Designing a minibinder against a TIGR02444 family protein from Rhodoplanes

Target sequence: MAGPDEGAGSPFWRFSLATYRKPGVAEACLALQDGFSVDVNVLLFVMWLGTGGRRLDDVETQFVIDQAAGWAREIVVPLRGVRRRLKEDAPLVDAAAAQAFRTQVKRLELEAERLQQEALYRLADRLPPGGGSPPADAVGANVEALGRALGQDFPAAQAALLVAAALPDTA

Starting binder: MPNLERLEGFSDEFEWVFISTLRNRLYDEDSFDTIEEVFDFIREQVLEVGEEEGDLEEAEEALELAEEFEEEEEEEARRQ

Modelled complex:
């Protein structure tokens, strides 16, 4: 349980929700995930840091990737495997009980992703303080740095859409 | 993908159920077999959030939205 985070959400989590629901963002995130092996939570995190004017250097970017990858690989992926396996018959276990258990595994997968979000938010405290760069420049730089760290050159149109979506309504 | 802008105004807990499930479950074919399965899961989680947070009226609104999203996704799939 996150202590006084009230509503179980961090500012990063709230940013993630608000940004993801904007037109085109869900599609851009999935395209980067599918085509470039991007962890969408890490992508949203570096974008969020940029909204506070915090530019990450390549070492900091790799640190974020590495911290997030362990949780995803060691916890989320195995839970997903259990959920997938339980789509098939469980020879010894009652079928209805096995399906009820599978539902609980799906719930744990959602919780594991929420915990990743919370951990990333707290990870920001272990990075140098931000605030020096204009938000649009910082968001763009952080998305670009993420691409470099992954050995990828993200499509310019998708990167531009994400930068625009991360910023408050500039009108 | 449903019009996620319609989630604006819901509490963060309800919005997360939709976004997290749709982001990772609907477009990951290994997670769910059918559109109905996706929205059954969303409805189950919406009800649990409503009980845990005491927001049963908002939960009913979220259930209605889930039904609308499901119909929209099923109709879109039929047009392929």
């Amino acid at each position: 349980m996150a202590g006084p985070d009230e509503g179980a959400g961090s500012p990063f989590w709230r940013f993630s929700l608000a940004t993801y629901r904007k037109p085109g963002v869900a599609e851009a995130c999935l395209a980067l995930q599918d085509g470039f092996s991007v962890d969408v939570n890490v992508l949203l995190f570096v974008m969020w840091l940029g909204t506070g004017g915090r530019r990450l250097d390549d070492v900091e970017t790799q640190f974020v990737i590495d911290q997030a990858a362990g949780w995803a690989r060691e916890i989320v992926v195995p839970l997903r495997g259990v959920r997938r396996r339980l789509k098939e018959d469980a020879p010894l276990v009652d079928a209805a009980a096995a399906q009820a258990f599978r539902t609980q595994v799906k719930r744990l997968e959602l919780e594991a992703e929420r915990l990743q979000q919370e951990a990333l938010y707290r990870l920001a405290d272990r990075l140098p303080p931000g605030g020096g760069s204009p938000p649009a420049d910082a968001v763009g730089a952080n998305v670009e740095a993420l691409g470099r760290a992954l050995g990828q050159d993200f499509p310019a149109a998708q990167a531009a859409l994400l930068v625009a979506a991360a910023l408050p309504d500039t009108a | 993908m449903p019009n996620l802008e319609r989630l604006e105004g819901f509490s963060d807990e309800f919005e997360w159920v939709f976004i997290s499930t749709l982001r990772n479950r609907l477009y990951d074919e290994d997670s769910f077999d059918t559109i109905e399965e996706v929205f059954d899961f969303i409805r189950e989680q919406v009800l649990e959030v409503g009980e845990e947070e005491g927001d049963l009226e908002e939960a009913e609104e979220a259930l209605e939205l889930a039904e609308e999203f499901e119909e929209e996704e099923e109709e879109e799939a039929r047009r392929q």

Every structure and every effect on binding described here is a computed estimate, presumably reasonable but not measured.

1. Relative to the starting design, our first incumbent, would R23W be expected to raise or lower binding to the target? Prediction: lower it, most likely. Arg23, on the binder's first helix, rests against the target's Tyr20 and Val40, hydrogen-bonds to Asn41 and forms a salt bridge with Glu113. Tryptophan keeps Tyr20 and reaches target Leu44, but makes neither polar link, and the binder's Leu4, Glu5 and Glu8 also lose contacts. A bulky ring seems a poor trade at this partly polar site, and the starting design stays.

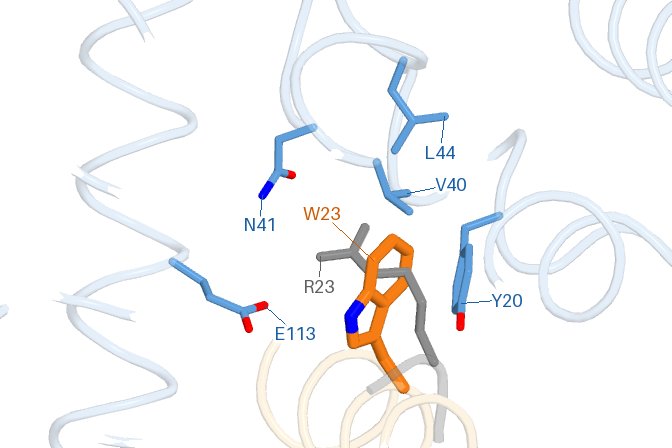
R23W beside target Tyr20, Val40, Asn41, Leu44 and Glu113, with the old side chain in gray, the new one in orange and the target's residues in blue. Throughout, dashed lines are the polar contacts of just the one model drawn; the discussion ignores those that don't recur across predictions.

2. Would the E52D variant bind the target less well than the incumbent? Prediction: yes, far less well. Glu52, on the binder's second helix, has no lasting contact with the target, yet with aspartate there the binder cannot be placed reliably. The contacts do not explain this. Aspartate keeps the charge but is less suited to helices, so the cost may lie in the binder's own fold.

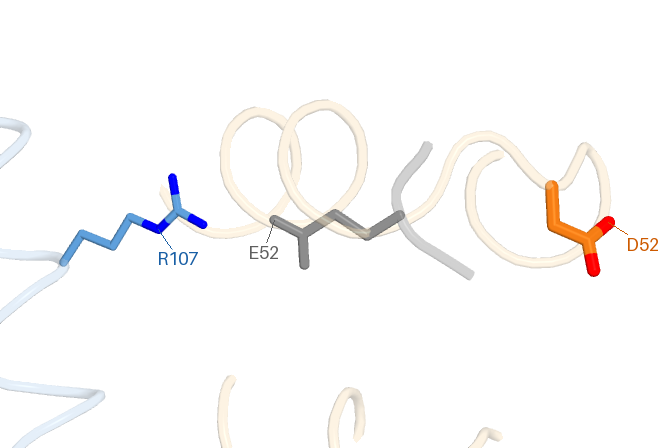
E52D on the binder, shown with target Arg107.

3. Is the combination of E13V, F32A, D33E and E44D harmful or helpful? Prediction: very harmful, apparently. In the incumbent's second helix, Phe32 lies against target Lys106, Asp33 pairs with target Lys87, and Glu44 grazes target Thr103. Glu13, in the first helix, only brushes the target's Gly7 and Ala8. The variant has no dependable bound arrangement to inspect. Losing the aromatic ring could matter, but no single change can be blamed, and all four are dropped.

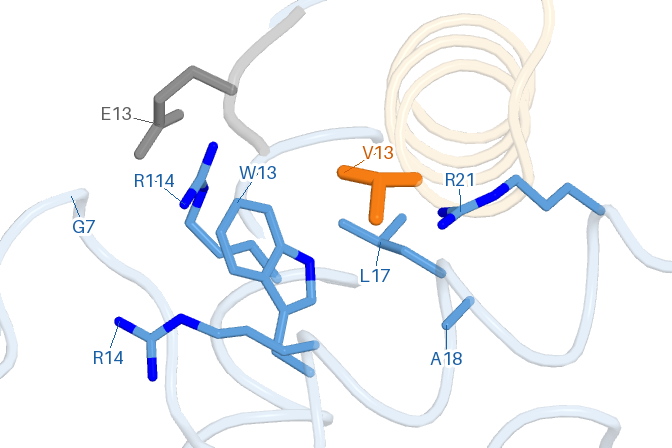
E13V, with target residues including Gly7, Trp13, Arg14 and Arg114.

4. What happens to binding if we go with Q45E? Prediction: it improves. Gln45, on the binder's second helix, already leans on target Arg107. Glutamate is nearly the same size and preserves that contact, while its negative charge adds a salt bridge to the same arginine. The gain plausibly comes from matching a charge where the shape already fits. This variant becomes the incumbent.

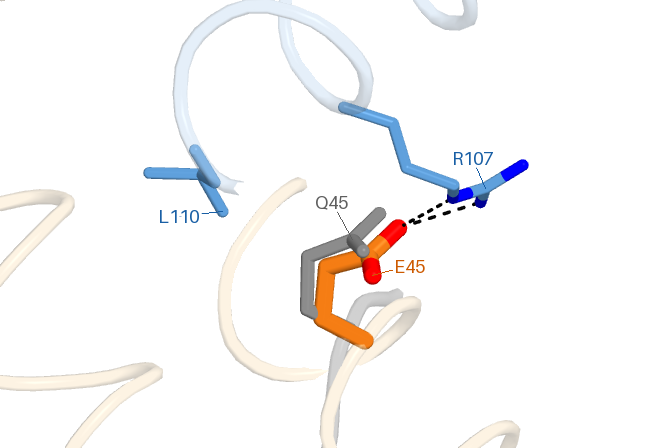
Q45E, shown with target Arg107 and Leu110.

5. Compared with the new incumbent, should D55Y raise or lower binding? Prediction: lower it sharply, most likely. Asp55 sits in a binder loop and has no regular partner on the target. With tyrosine, the complex takes on no trustworthy shape, so the contacts offer no explanation. Perhaps the loop needs a small residue, or the negative charge helps indirectly. Asp55 stays.

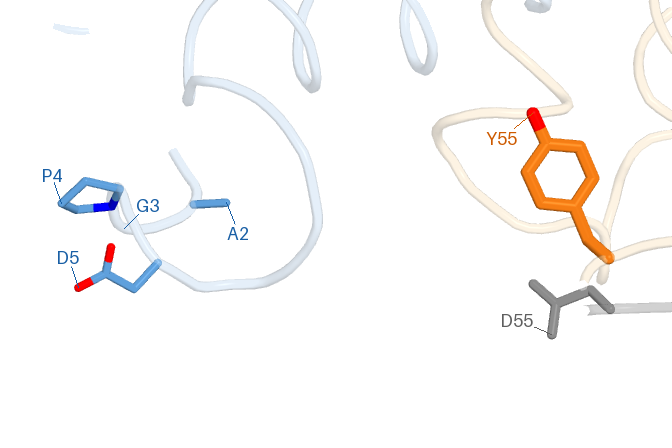
D55Y, shown with target Ala2, Gly3, Pro4 and Asp5.

6. Would the S11A variant bind less well than the incumbent? Prediction: yes, by a wide margin. Binder Ser11 lies just before the first helix and makes no persistent target contact, but the alanine variant's position on the target is uncertain. A serine in such a place often caps the helix with its hydroxyl, which alanine lacks. That is only a possible reason, since the interface supplies none. The serine is kept.

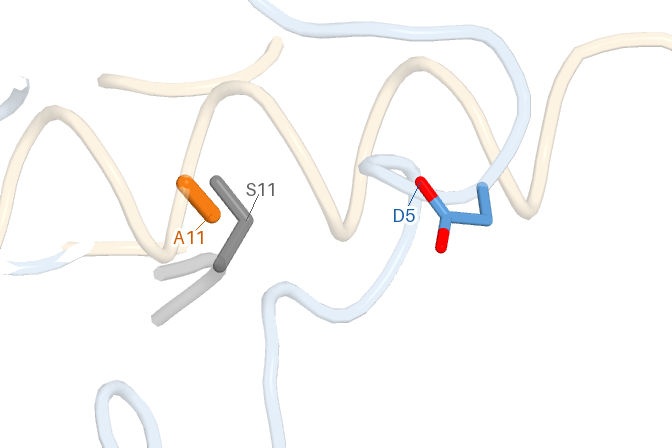
S11A on the binder, shown with target Asp5.

7. Is R25F harmful or helpful? Prediction: very helpful, apparently. Arg25, at the end of the binder's first helix, holds no steady contact in the incumbent. In the starting design it pairs with target Glu109 but sits near the like charges of target Arg80 and Arg83. Phenylalanine settles against the target's Arg83, Lys106 and Leu110. Arginine and lysine have long hydrocarbon stems, so together with leucine they probably make a good bed for an uncharged ring. Binder Ser20 and Asn24 now also meet Leu110, and binder Glu13 gains a salt bridge to target Arg114. Some contacts go, including the bridge from binder Glu37 to target Arg102, but Phe25 joins Glu45 in the incumbent.

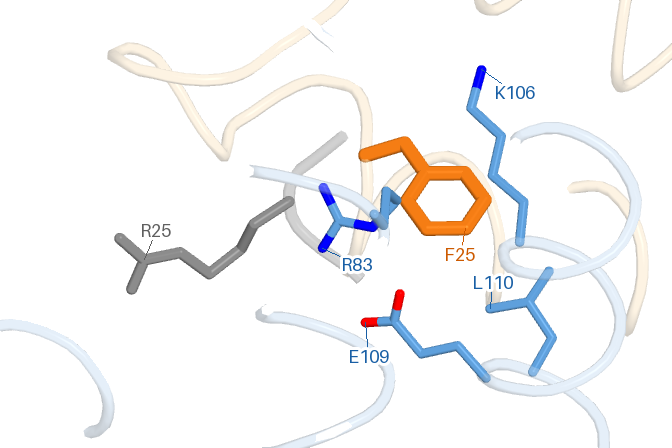
R25F among target Arg83, Lys106, Glu109 and Leu110.

8. What happens to binding with T21S? Prediction: it gets much weaker. Thr21, on the binder's first helix, only skims target Leu110, and serine does the same. Farther away, binder Met1 loses the target's Ala26 and Glu27, and binder Leu4 loses Tyr20, although binder Arg23 and Asp30 gain polar contacts. The local contacts do not account for so large a drop. Threonine's methyl group may support the binder's own packing, and Thr21 is retained.

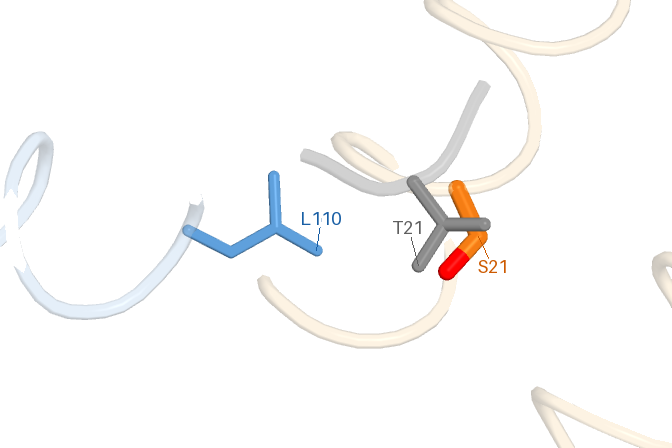
T21S, shown with target Leu110.

9. Relative to the incumbent, would R23H, L26R, Y27D and T34E together raise or lower binding? Prediction: raise it, most likely. Binder His23 gives up arginine's salt bridge to target Glu113, but hydrogen-bonds to the target's Tyr20 and Gln33 while nestling against Tyr20, Leu30 and Val40. In the binder's following loop, Arg26 touches Leu30, whereas Leu26 had no stable partner. Binder Tyr27 used to lie on Leu30; Asp27 instead forms salt bridges with target Arg83 and Arg84 and a backbone hydrogen bond to target Lys87. On the second helix, Glu34 pairs with Lys87 from a previously idle position. The new acids appear to suit this basic patch, and compact, polar histidine may fit where tryptophan did not. The credit cannot be divided, and all four changes enter the incumbent.

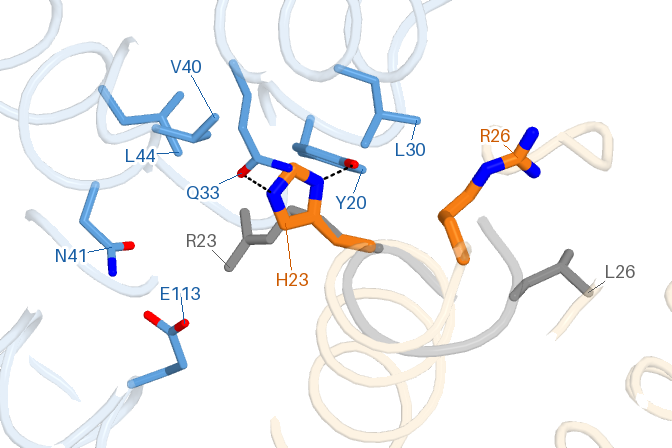
R23H and L26R, with target residues including Tyr20, Leu30, Gln33, Val40 and Glu113.

10. Would a variant carrying R26G, D27Y, E34T and E45Q bind less well than the incumbent? Prediction: yes, much less well. These changes remove the binder acids that pair with the target's Arg83, Arg84, Lys87 and Arg107, and put flexible glycine in place of the arginine touching target Leu30. No convincing complex results. Lost charge pairing is a reasonable reading and agrees with step 4, though the glycine may contribute as well. The incumbent stands.

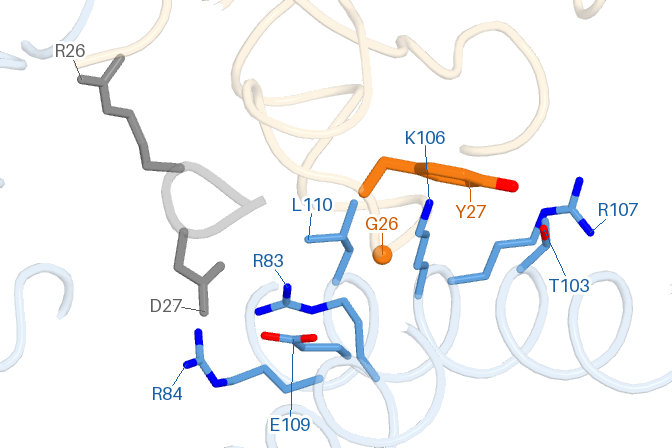
D27Y and R26G, with target residues including Arg83, Arg84, Lys106 and Arg107.

11. Is E8K harmful or helpful? Prediction: severely harmful, it seems. Glu8, in the binder's opening loop, lies against target Arg21. With lysine there, it is no longer clear where the binder sits. The change brings a positive charge toward an arginine, on a target face already rich in basic residues, so repulsion is a likely cause. Glu8 remains.

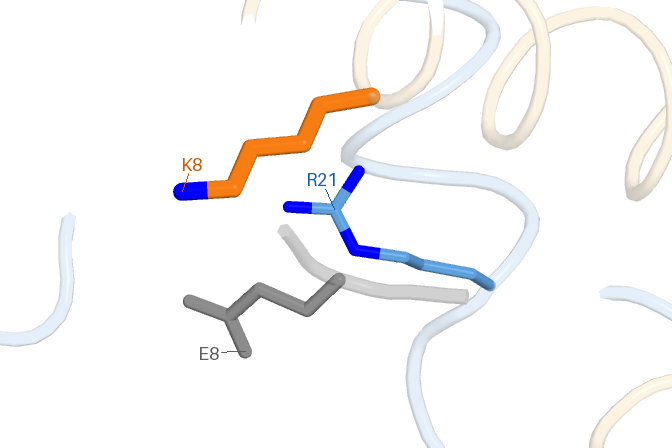
E8K, shown with target Arg21.

12. What happens to binding if we choose F25S? Prediction: it gets weaker. The binder's Phe25 rests on target Arg83, Lys106 and Leu110, and serine holds on to none of them. Neighboring Asn24 also stops packing against the target's Leu110 and Glu113. It gains a hydrogen bond to Glu113, and binder Glu48 pairs with target Arg107, but these evidently do not compensate. Read with step 7, this suggests that the ring itself contributes, beyond any benefit from removing arginine's charge. Phe25 stays.

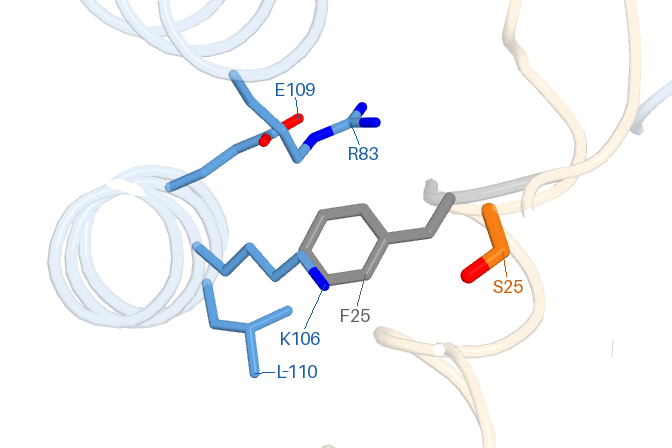
F25S among target Arg83, Lys106, Glu109 and Leu110.

13. Against the incumbent, would R26M be expected to raise or lower binding? Prediction: neither; it would likely leave binding about the same. Methionine in this binder loop loses arginine's contact with target Leu30. Binder Asp27 also loses its salt bridge to target Arg83 and its backbone hydrogen bond to target Lys87. These particular contacts therefore look dispensable, and arginine itself seems unnecessary for the gain in step 9. With no advantage to the change, the incumbent keeps Arg26.

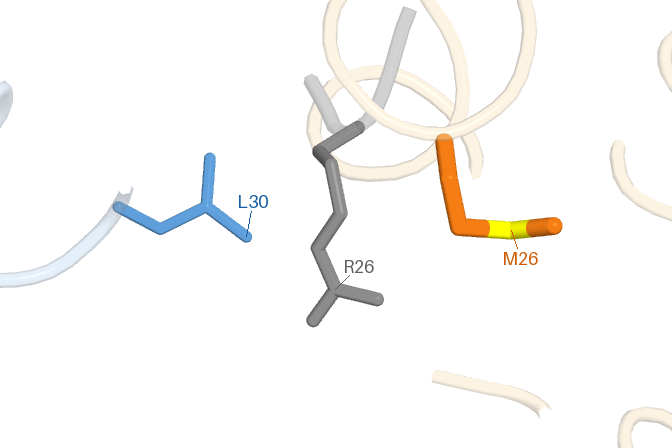
R26M, shown with target Leu30.

14. Would the variant with M1N, L4F, T21F and D28W bind less well than the incumbent? Prediction: yes, far less well. In the incumbent, Met1 touches target Ala26, Leu4 sits against target Tyr20 and Arg21, and Thr21 just reaches target Leu110. The binder's loop residue Asp28 forms salt bridges with the target's Arg83, Lys87 and Arg102. Tryptophan cannot supply those bridges, and three larger aromatic side chains may cause crowding. The variant cannot be positioned with confidence, however, so the cause stays open, and none of the changes is kept.

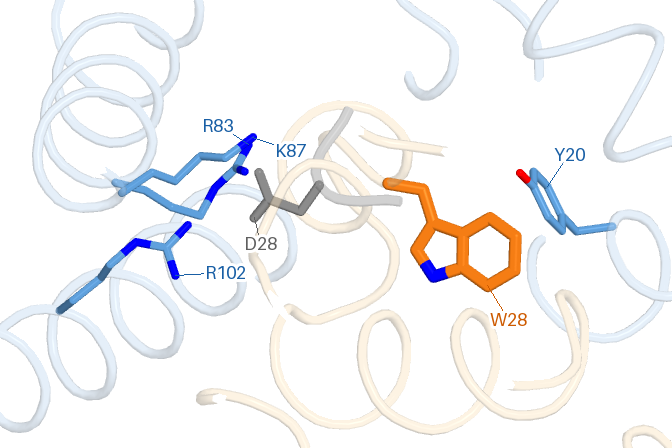
D28W, shown with target Tyr20, Arg83, Lys87 and Arg102.

15. Is the set L7K, E8K, E13D and F41Y harmful or helpful? Prediction: very harmful, apparently. The binder's Leu7 brushes target Arg21, which Glu8 also contacts. Binder Glu13 lies on target Trp13 and pairs with Arg114, while Phe41, on the second helix, fits against the target's Thr103, Lys106, Arg107 and Leu110. The variant yields no reliable bound structure. E8K alone causes a large predicted loss in step 11 and could suffice here, so we learn little about the second lysine, the shorter acid or the added hydroxyl. The incumbent is unchanged.

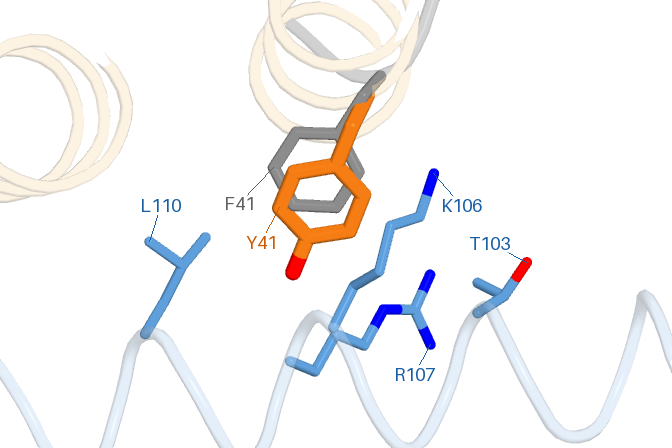
F41Y among target Thr103, Lys106, Arg107 and Leu110.

The best design overall is the incumbent from step 9, carrying R23H, R25F, L26R, Y27D, T34E and Q45E. It is predicted to bind far better than the starting design, and its interface is modelled with confidence.

Final binder: MPNLERLEGFSDEFEWVFISTLHNFRDDEDSFDEIEEVFDFIREEVLEVGEEEGDLEEAEEALELAEEFEEEEEEEARRQ

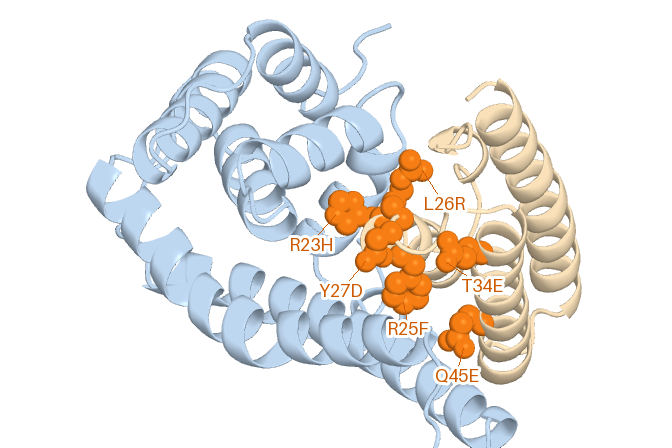
The whole final complex, with the target in pale blue, the binder in pale orange and the side chains that differ from the start as orange spheres.

What, then, does this target want from a binder? The predictions favor acids facing its basic residues. Glutamate at binder position 45, opposite target Arg107, has the most direct support. The binder's Asp27, Asp28 and Glu34 together engage the target's Arg83, Arg84, Lys87 and Arg102, although they are only ever changed in groups. Binder Glu8 and Glu15 face target Arg21, and binder Glu13 faces Arg114.

The predictions also favor nonpolar packing around target Lys106 and Leu110, with phenylalanine at binder position 25 preferred to arginine or serine, and Phe41 on the same surface. Binder Trp16 and Ile19, never varied, cover target Leu17 and its neighbors. Binder position 23 appears to suit a side chain that both packs and hydrogen-bonds near target Tyr20, while position 26 accepts arginine or methionine.

They disfavor lysine at binder position 8, tryptophan at 23, and removing the interface acids together. They also favor keeping the binder's Ser11, Thr21, Glu52 and Asp55: these have little or no contact with the target, yet the one change tried at each brings a large predicted loss of binding.